The starting design is a 114-residue nanobody, modelled against a largely helical patch of an extradiol ring-cleavage dioxygenase LigAB LigA subunit domain-containing protein from Polyangiaceae. All structures and outcomes here are computed, and none has been checked by experiment.

Target sequence: MTKPIPSARLIEFLDRVDDREFTKRFHSTPSAVLKEYGLSKTEGTAIADAEYFKGSSRAEQENALRKMFTQVGLDPDEHAALLKKLADNYDPAW

Starting nanobody: DVQLQESGGGLVQAGGSLRLSCAASGSIDAIYIIGWWRQAPGKEREFVARILWDGDTELADSVKGRFTISIDSAENTLALQMNRLKPEDTAVYYCFAVLGDRYWGQGTQVTVSS

Structure prediction before any mutation:
Amino acid sequence: MTKPIPSARLIEFLDRVDDREFTKRFHSTPSAVLKEYGLSKTEGTAIADAEYFKGSSRAEQENALRKMFTQVGLDPDEHAALLKKLADNYDPAW
Amino acid sequence: DVQLQESGGGLVQAGGSLRLSCAASGSIDAIYIIGWWRQAPGKEREFVARILWDGDTELADSVKGRFTISIDSAENTLALQMNRLKPEDTAVYYCFAVLGDRYWGQGTQVTVSS
Repeated sequence: MTKPIPSARLIEFLDRVDDREFTKRFHSTPSAVLKEYGLSKTEGTAIADAEYFKGSSRAEQENALRKMFTQVGLDPDEHAALLKKLADNYDPAW
Repeated sequence: DVQLQESGGGLVQAGGSLRLSCAASGSIDAIYIIGWWRQAPGKEREFVARILWDGDTELADSVKGRFTISIDSAENTLALQMNRLKPEDTAVYYCFAVLGDRYWGQGTQVTVSS
């Protein structure tokens, strides 16, 4: 298998990274939120694996996000604005 | 922040069993992903086992059928039951959790002798 197909609401989910009430809800009830958006197990694990540790450089964060996009079937170059938004809003406690 | 403390490591003969525990400072049921990694001398840290947010477990191929991972909600601990241990299982075992960020314990040594 060469390329996964993103869940219908994956981009919508990722785009809410700057919504504080949404990210708080995701943090406290991750299973319910992932189910609400219909995200796959592959997508949930790729998102979790892309979260960086405190102290990572911006370049390391962007590399992790590009890897995550590829894992879930999003072209990082076609979705550069979303990738930038995620990198700009990444919070180690998120 | 989540604080993690491992226990249960030690020296055991090949073919033997050990049970590792990891105590967490926050509610273990709320954690996105929780699990175990290990690092043998001179090698990179490698994945062993984890429990996902939906309760499903994933194990590395090298430990499938021998290791079992579980959560004890009443004790707020993560456990790793290790059976049919081999010398190549010798490593420092680290508890880890994902909740926005990754948190690691200090590690517990497991040594498996021939």

Residues are numbered sequentially along each chain, not by an antibody scheme. In the binder's CDR1 loop, Y32 rests against target F26 and A48, and I33 also meets A48. In CDR2, L52 and W53 cover target K41 and T45, while R50 and D56 form salt bridges with target D49 and K41, respectively. CDR3 reaches target H27, D49, P92 and W94.

Each step makes one or two swaps in the baseline, the best design so far, and is judged against it.

## Step 1: V98L

What does lengthening a CDR3 side chain with V98L do?

Result: Predicted binding is stronger, and V98L enters the baseline. Valine only grazes target E51, whereas leucine sits against both A48 and E51. Binder R102 also gains packing and a hydrogen bond to the backbone at target Y52. The extra carbon probably lets the side chain reach surface that valine leaves uncovered.

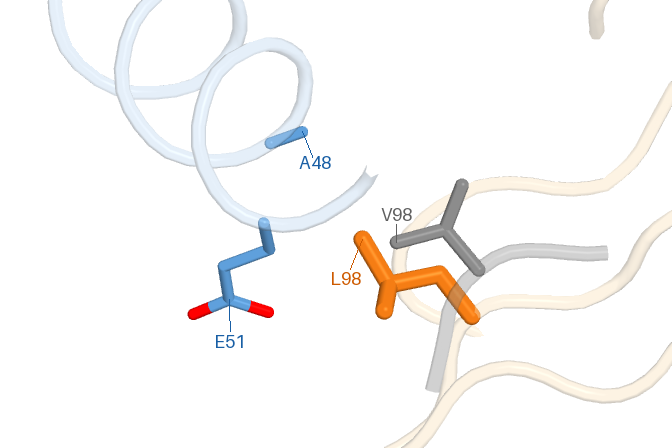
V98L beside target A48 and E51, with the old side chain in gray, the new one in orange and target residues in blue. Each close-up shows one of several predicted models, with close polar atoms joined by dashes; a bond that most other predictions lack is treated as absent in the text.

## Step 2: R50P and L52W

How does CDR2 respond to R50P with L52W?

Result: The pair is predicted to be strongly deleterious, so the baseline stays. Binder R50 normally pairs with target D49, and L52 lies on target K41 and T45. The variant cannot be placed reliably. Proline removes a charge and constrains the backbone, while tryptophan adds bulk, so either could be responsible.

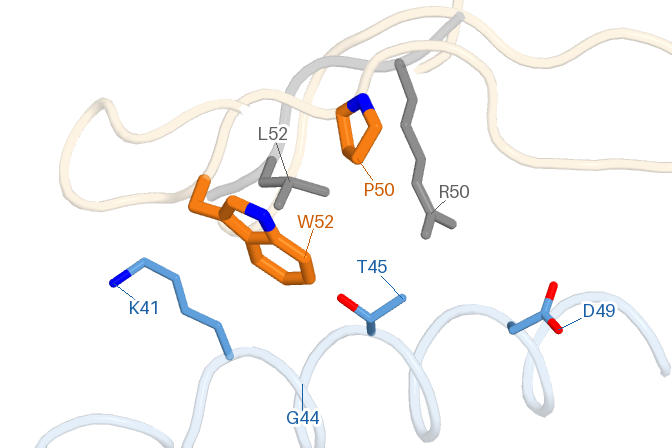
R50P and L52W with target K41, G44, T45 and D49.

## Step 3: R50G and L52F

What if the same positions take R50G and L52F?

Result: Predicted affinity decreases, and neither swap is kept. Glycine cannot replace the salt bridge to target D49, and phenylalanine may fit less well than leucine over target K41 and T45. With the binding geometry uncertain, both explanations are inferences.

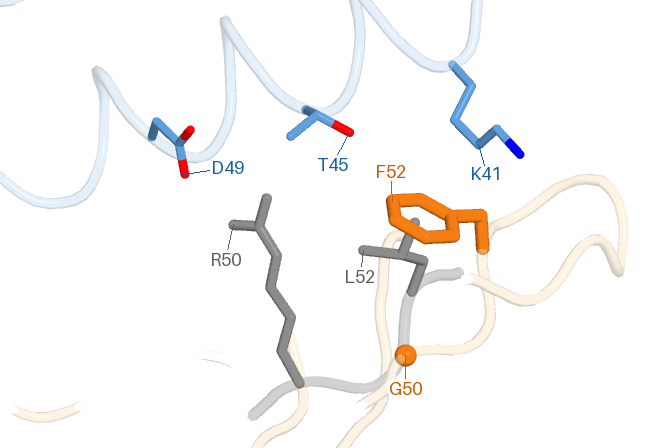
R50G and L52F near target K41, T45 and D49.

## Step 4: Y32I and R102K

What comes of combining Y32I in CDR1 with R102K in CDR3?

Result: The variant is inferior by the score and is set aside. Isoleucine keeps tyrosine's contacts with target F26, P30 and A48, but loses L34 and G44, including the hydrogen bond to the G44 backbone. Lysine holds on to target Y52 but gives up arginine's contacts with target K54. Binder W37, L52 and L98 also lose some packing, so the cost may be spread across the interface.

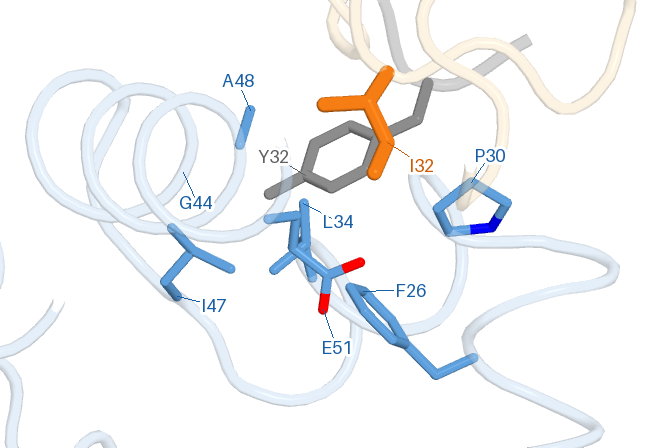
Y32I among target residues including F26, P30, L34, G44 and A48.

## Step 5: L52Y

How does the CDR2 swap L52Y fare alone?

Result: Predicted binding is much weaker, and leucine stays. Its fit against target K41 and T45 gives way to a complex with no dependable arrangement. Because binder R50 is unchanged, the loss belongs to position 52, where a rigid aromatic ring may be too large.

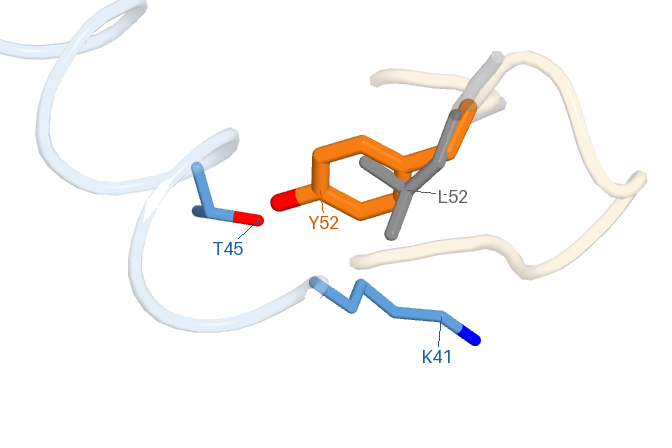
L52Y next to target K41 and T45.

## Step 6: R50E and E58D

What happens with R50E and E58D in CDR2?

Result: Predicted affinity decreases sharply, leaving the baseline unchanged. No trustworthy pose emerges, but R50E would put a negative charge where arginine pairs with the negative target D49. Repulsion is a plausible cause. Binder E58 only brushes target T45, though the effect of shortening it is not tested separately.

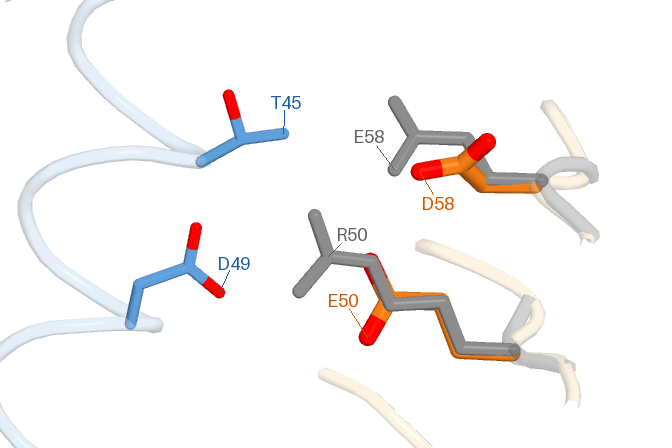
R50E and E58D laid onto the earlier design's pose, with target T45 and D49.

## Step 7: Y32L and R102N

Where do Y32L and R102N take the design?

Result: Predicted binding is weaker, and both are dropped. The model does not settle on a placement. Leucine lacks the ring and hydroxyl that tyrosine brings to the patch between target F26 and G44, and asparagine may be too short to follow arginine to target Y52 and K54.

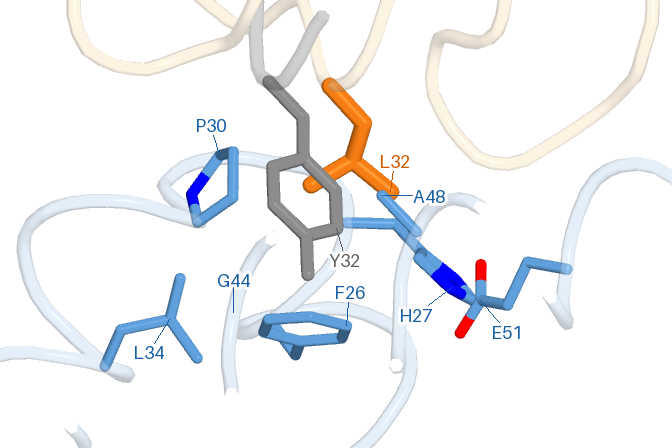
Y32L with target residues including F26, P30, L34, G44 and A48.

## Step 8: Y32K and I33V

What is the effect of the neighbouring CDR1 swaps Y32K and I33V?

Result: This variant is far inferior by the score, and the baseline holds. Lysine would bring a charge to the mostly nonpolar patch around target F26, P30 and L34, while valine trims the side chain touching target A48. Burying a charge is usually costly, but there is no reliable structure to confirm that here.

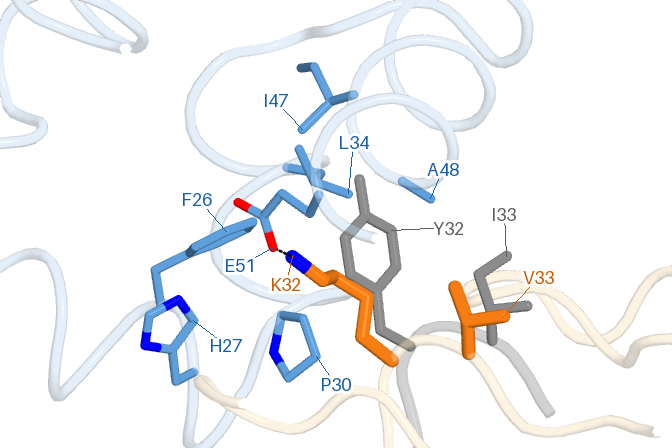
Y32K and I33V near target residues including F26, P30, L34 and A48.

## Step 9: W53L and R102S

How do two smaller side chains, W53L in CDR2 and R102S in CDR3, perform?

Result: Together they are predicted to be highly deleterious and are discarded. Binder W53 spans target S31, L34, K41, G44 and T45, a surface leucine is unlikely to cover. Serine likewise lacks arginine's reach toward target Y52 and K54. The variant's position is unresolved, and neither swap can be singled out.

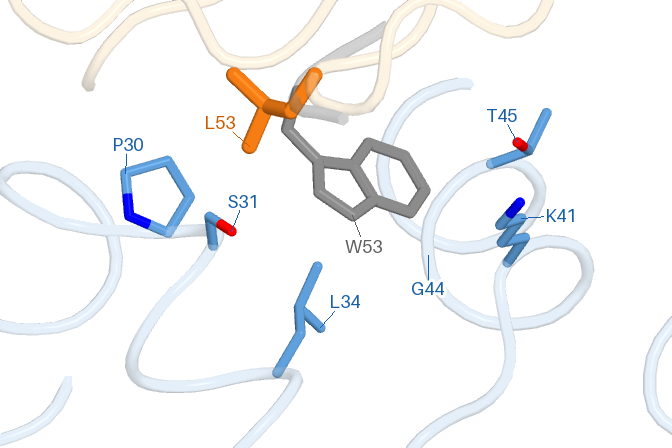
W53L facing target P30, S31, L34, K41, G44 and T45.

## Step 10: I33V and L98I

Do I33V in CDR1 and L98I in CDR3 change anything?

Result: The pair is predicted to be roughly neutral, so the baseline is retained. Binder V33 makes less contact with target A48, while I98 preserves leucine's contacts with A48 and E51. The tolerance of I33V here suggests that Y32K is the main problem in step 8.

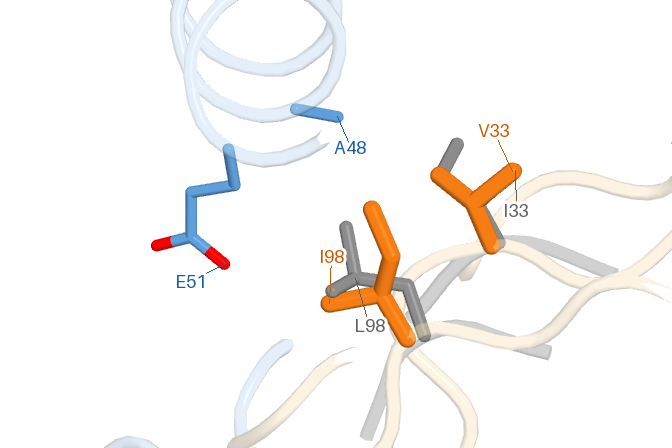
I33V and L98I beside target A48 and E51.

## Step 11: Y32R

What does Y32R do by itself in CDR1?

Result: Predicted affinity decreases steeply, and tyrosine remains. The baseline's ring lies among target F26, P30, L34 and A48, with a hydrogen bond from the residue to the G44 backbone. The arginine variant finds no convincing fit. Length and hydrogen-bonding ability apparently cannot substitute for an uncharged aromatic side chain here.

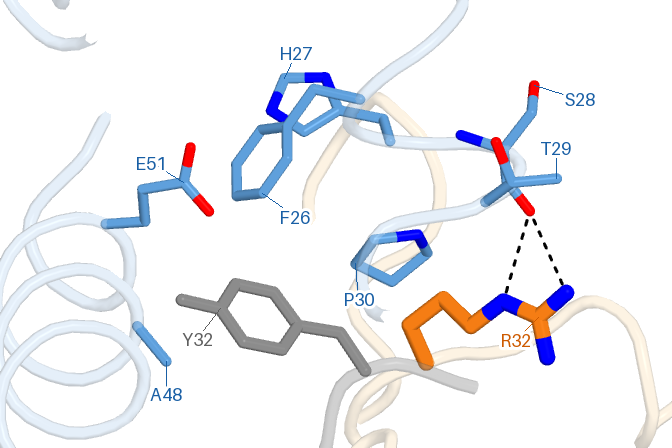
Y32R with target residues including F26, H27, P30 and A48.

## Step 12: A30N and G100D

What follows from adding polar side chains through A30N in CDR1 and G100D in CDR3?

Result: The variant is superior by the score and becomes the baseline. Binder A30 skims target P30, and N30 extends that light contact to target H27 and S28. Binder D100 only grazes H27, losing glycine's backbone hydrogen bond to it. These contacts do not explain the gain, which belongs to the pair.

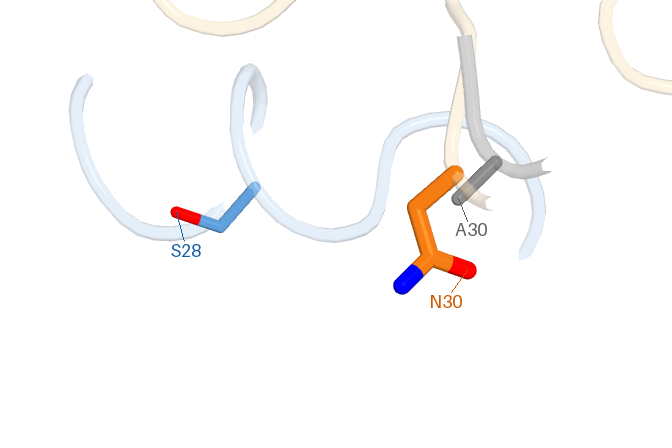
A30N near target S28.

## Step 13: D100N

Does removing a CDR3 charge with D100N matter?

Result: Predicted binding is about the same, and the baseline keeps D100. Acid and amide both make only glancing contact with target H27, so the charge seems to count for little in this setting.

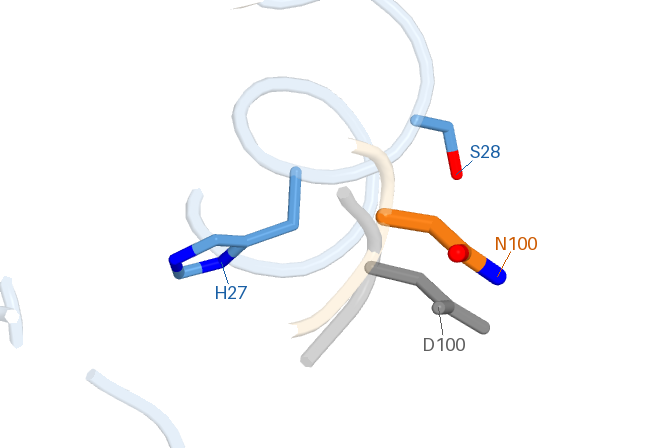
D100N beside target H27 and S28.

## Step 14: D100N and R102Y

What if D100N is joined by R102Y in the same loop?

Result: Predicted affinity increases, and both swaps are carried forward. Binder N100 now nestles against target H27, and its backbone hydrogen-bonds to target K54. Binder R102 lay along target Y52 and K54, bonding to the backbone of E51 and K54. Tyrosine instead lies on target E51 and Y52 and bonds to the A48 backbone. Since D100N alone is neutral, the gain probably depends on R102Y, perhaps in concert with N100.

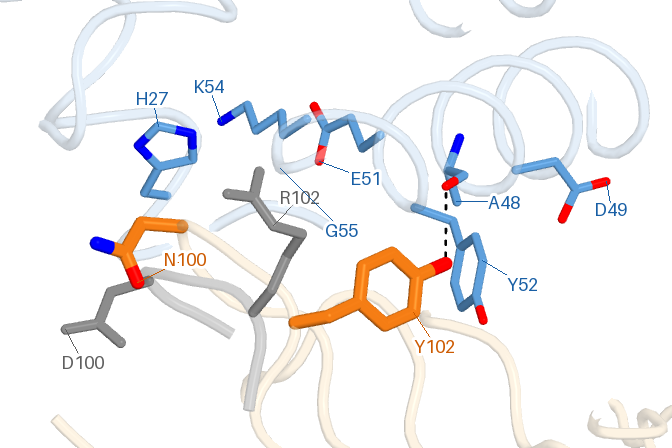
D100N and R102Y with target residues including H27, A48, E51, Y52 and K54.

## Step 15: Y32T and Y102H

What happens when two tyrosines are replaced through Y32T and Y102H?

Result: Predicted binding is far weaker, and neither is adopted. In the baseline, both tyrosines hydrogen-bond to the backbone of target A48, and Y32 also to G44. The shorter replacements may fail to reach those partners, although the variant's placement is too uncertain to tell.

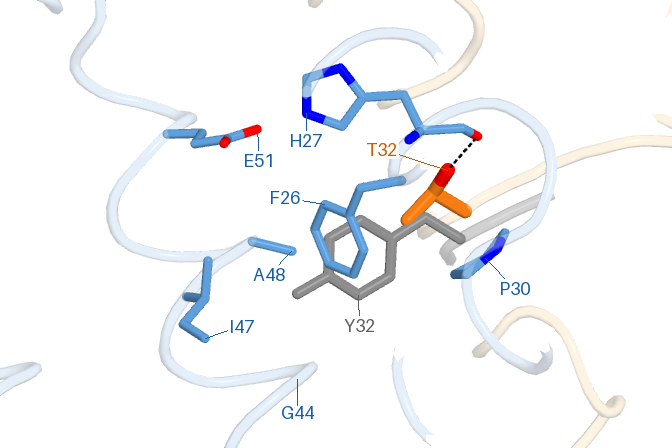
Y32T among target residues including F26, P30, G44 and A48.

## Step 16: D56W and Y102R

How does D56W in CDR2 combine with Y102R, a return to arginine in CDR3?

Result: The combination is predicted to be beneficial and becomes the baseline. Binder W56 gives up aspartate's salt bridge but still lies against target K41, whose long side chain can suit an aromatic face. R102 keeps the bond to the target A48 backbone and adds others to the backbones of P92 and W94. It also forms a salt bridge with target E51 and trades contact with target Y52 for F53.

Elsewhere, binder L98 gains target A93, L99 gains P30, and W53 exchanges T45 for S40. Binder Y32 loses its bond to A48, and W37 leaves target Y52. Arginine's new network may help, but neither swap is isolated.

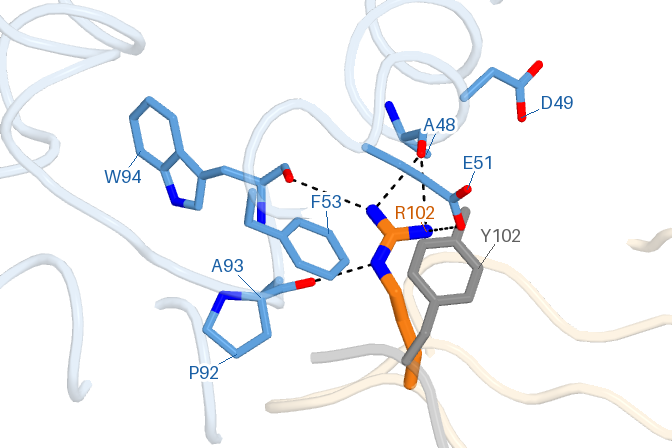
Y102R with target A48, D49, E51, F53, P92, A93 and W94.

## Step 17: R50H and N100D

What do R50H in CDR2 and N100D in CDR3 bring?

Result: Predicted affinity decreases greatly, so the baseline stands. Binder R50 contacts target T45 and pairs with D49, while N100 rests on target H27. The variant yields no credible pose. Histidine is shorter than arginine and mostly uncharged, making the salt bridge the likelier casualty, though N100D may also matter in this background.

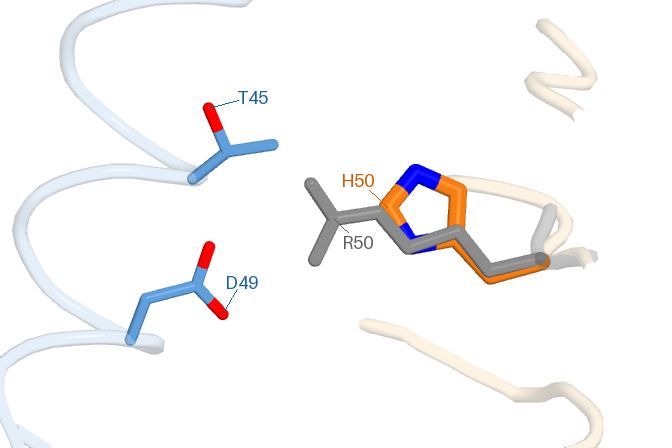
R50H laid onto the earlier design's pose, with target T45 and D49.

## What this target wants from a binder

The best design comes from step 16 and is far superior to the start by the score. It carries A30N, D56W, V98L and G100N, and its interface is predicted with confidence.

Final sequence: DVQLQESGGGLVQAGGSLRLSCAASGSIDNIYIIGWWRQAPGKEREFVARILWDGWTELADSVKGRFTISIDSAENTLALQMNRLKPEDTAVYYCFALLNDRYWGQGTQVTVSS

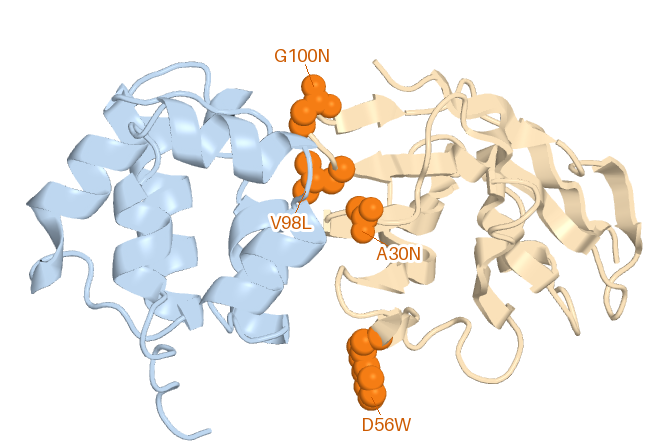
The final complex, with the target in pale blue, the binder in pale orange and side chains that differ from the start as orange spheres.

The predictions favor tyrosine at binder position 32, covering target F26, P30, L34 and A48 while bonding to the G44 backbone. They also favor a compact leucine at 52, over target K41 and T45. Single swaps support both choices, as well as leucine over valine at 98 beside target A48, where isoleucine also appears acceptable.

Paired swaps give less direct support to arginine at binder position 50, opposite target D49, and to a broad tryptophan at 53. In the best model, binder W56 flanks target K41 while binder D54 supplies its salt bridge, and binder N100 meets target H27. Position 102 seems to suit a long side chain that can bond to the target backbone, with arginine and tyrosine each serving in different backgrounds.

The modelled losses argue against charged or non-aromatic residues at binder position 32, aromatic rings at 52, and giving up arginine at 50. Shrinking 53 or 102 also looks risky, though those swaps are only ever tried alongside others.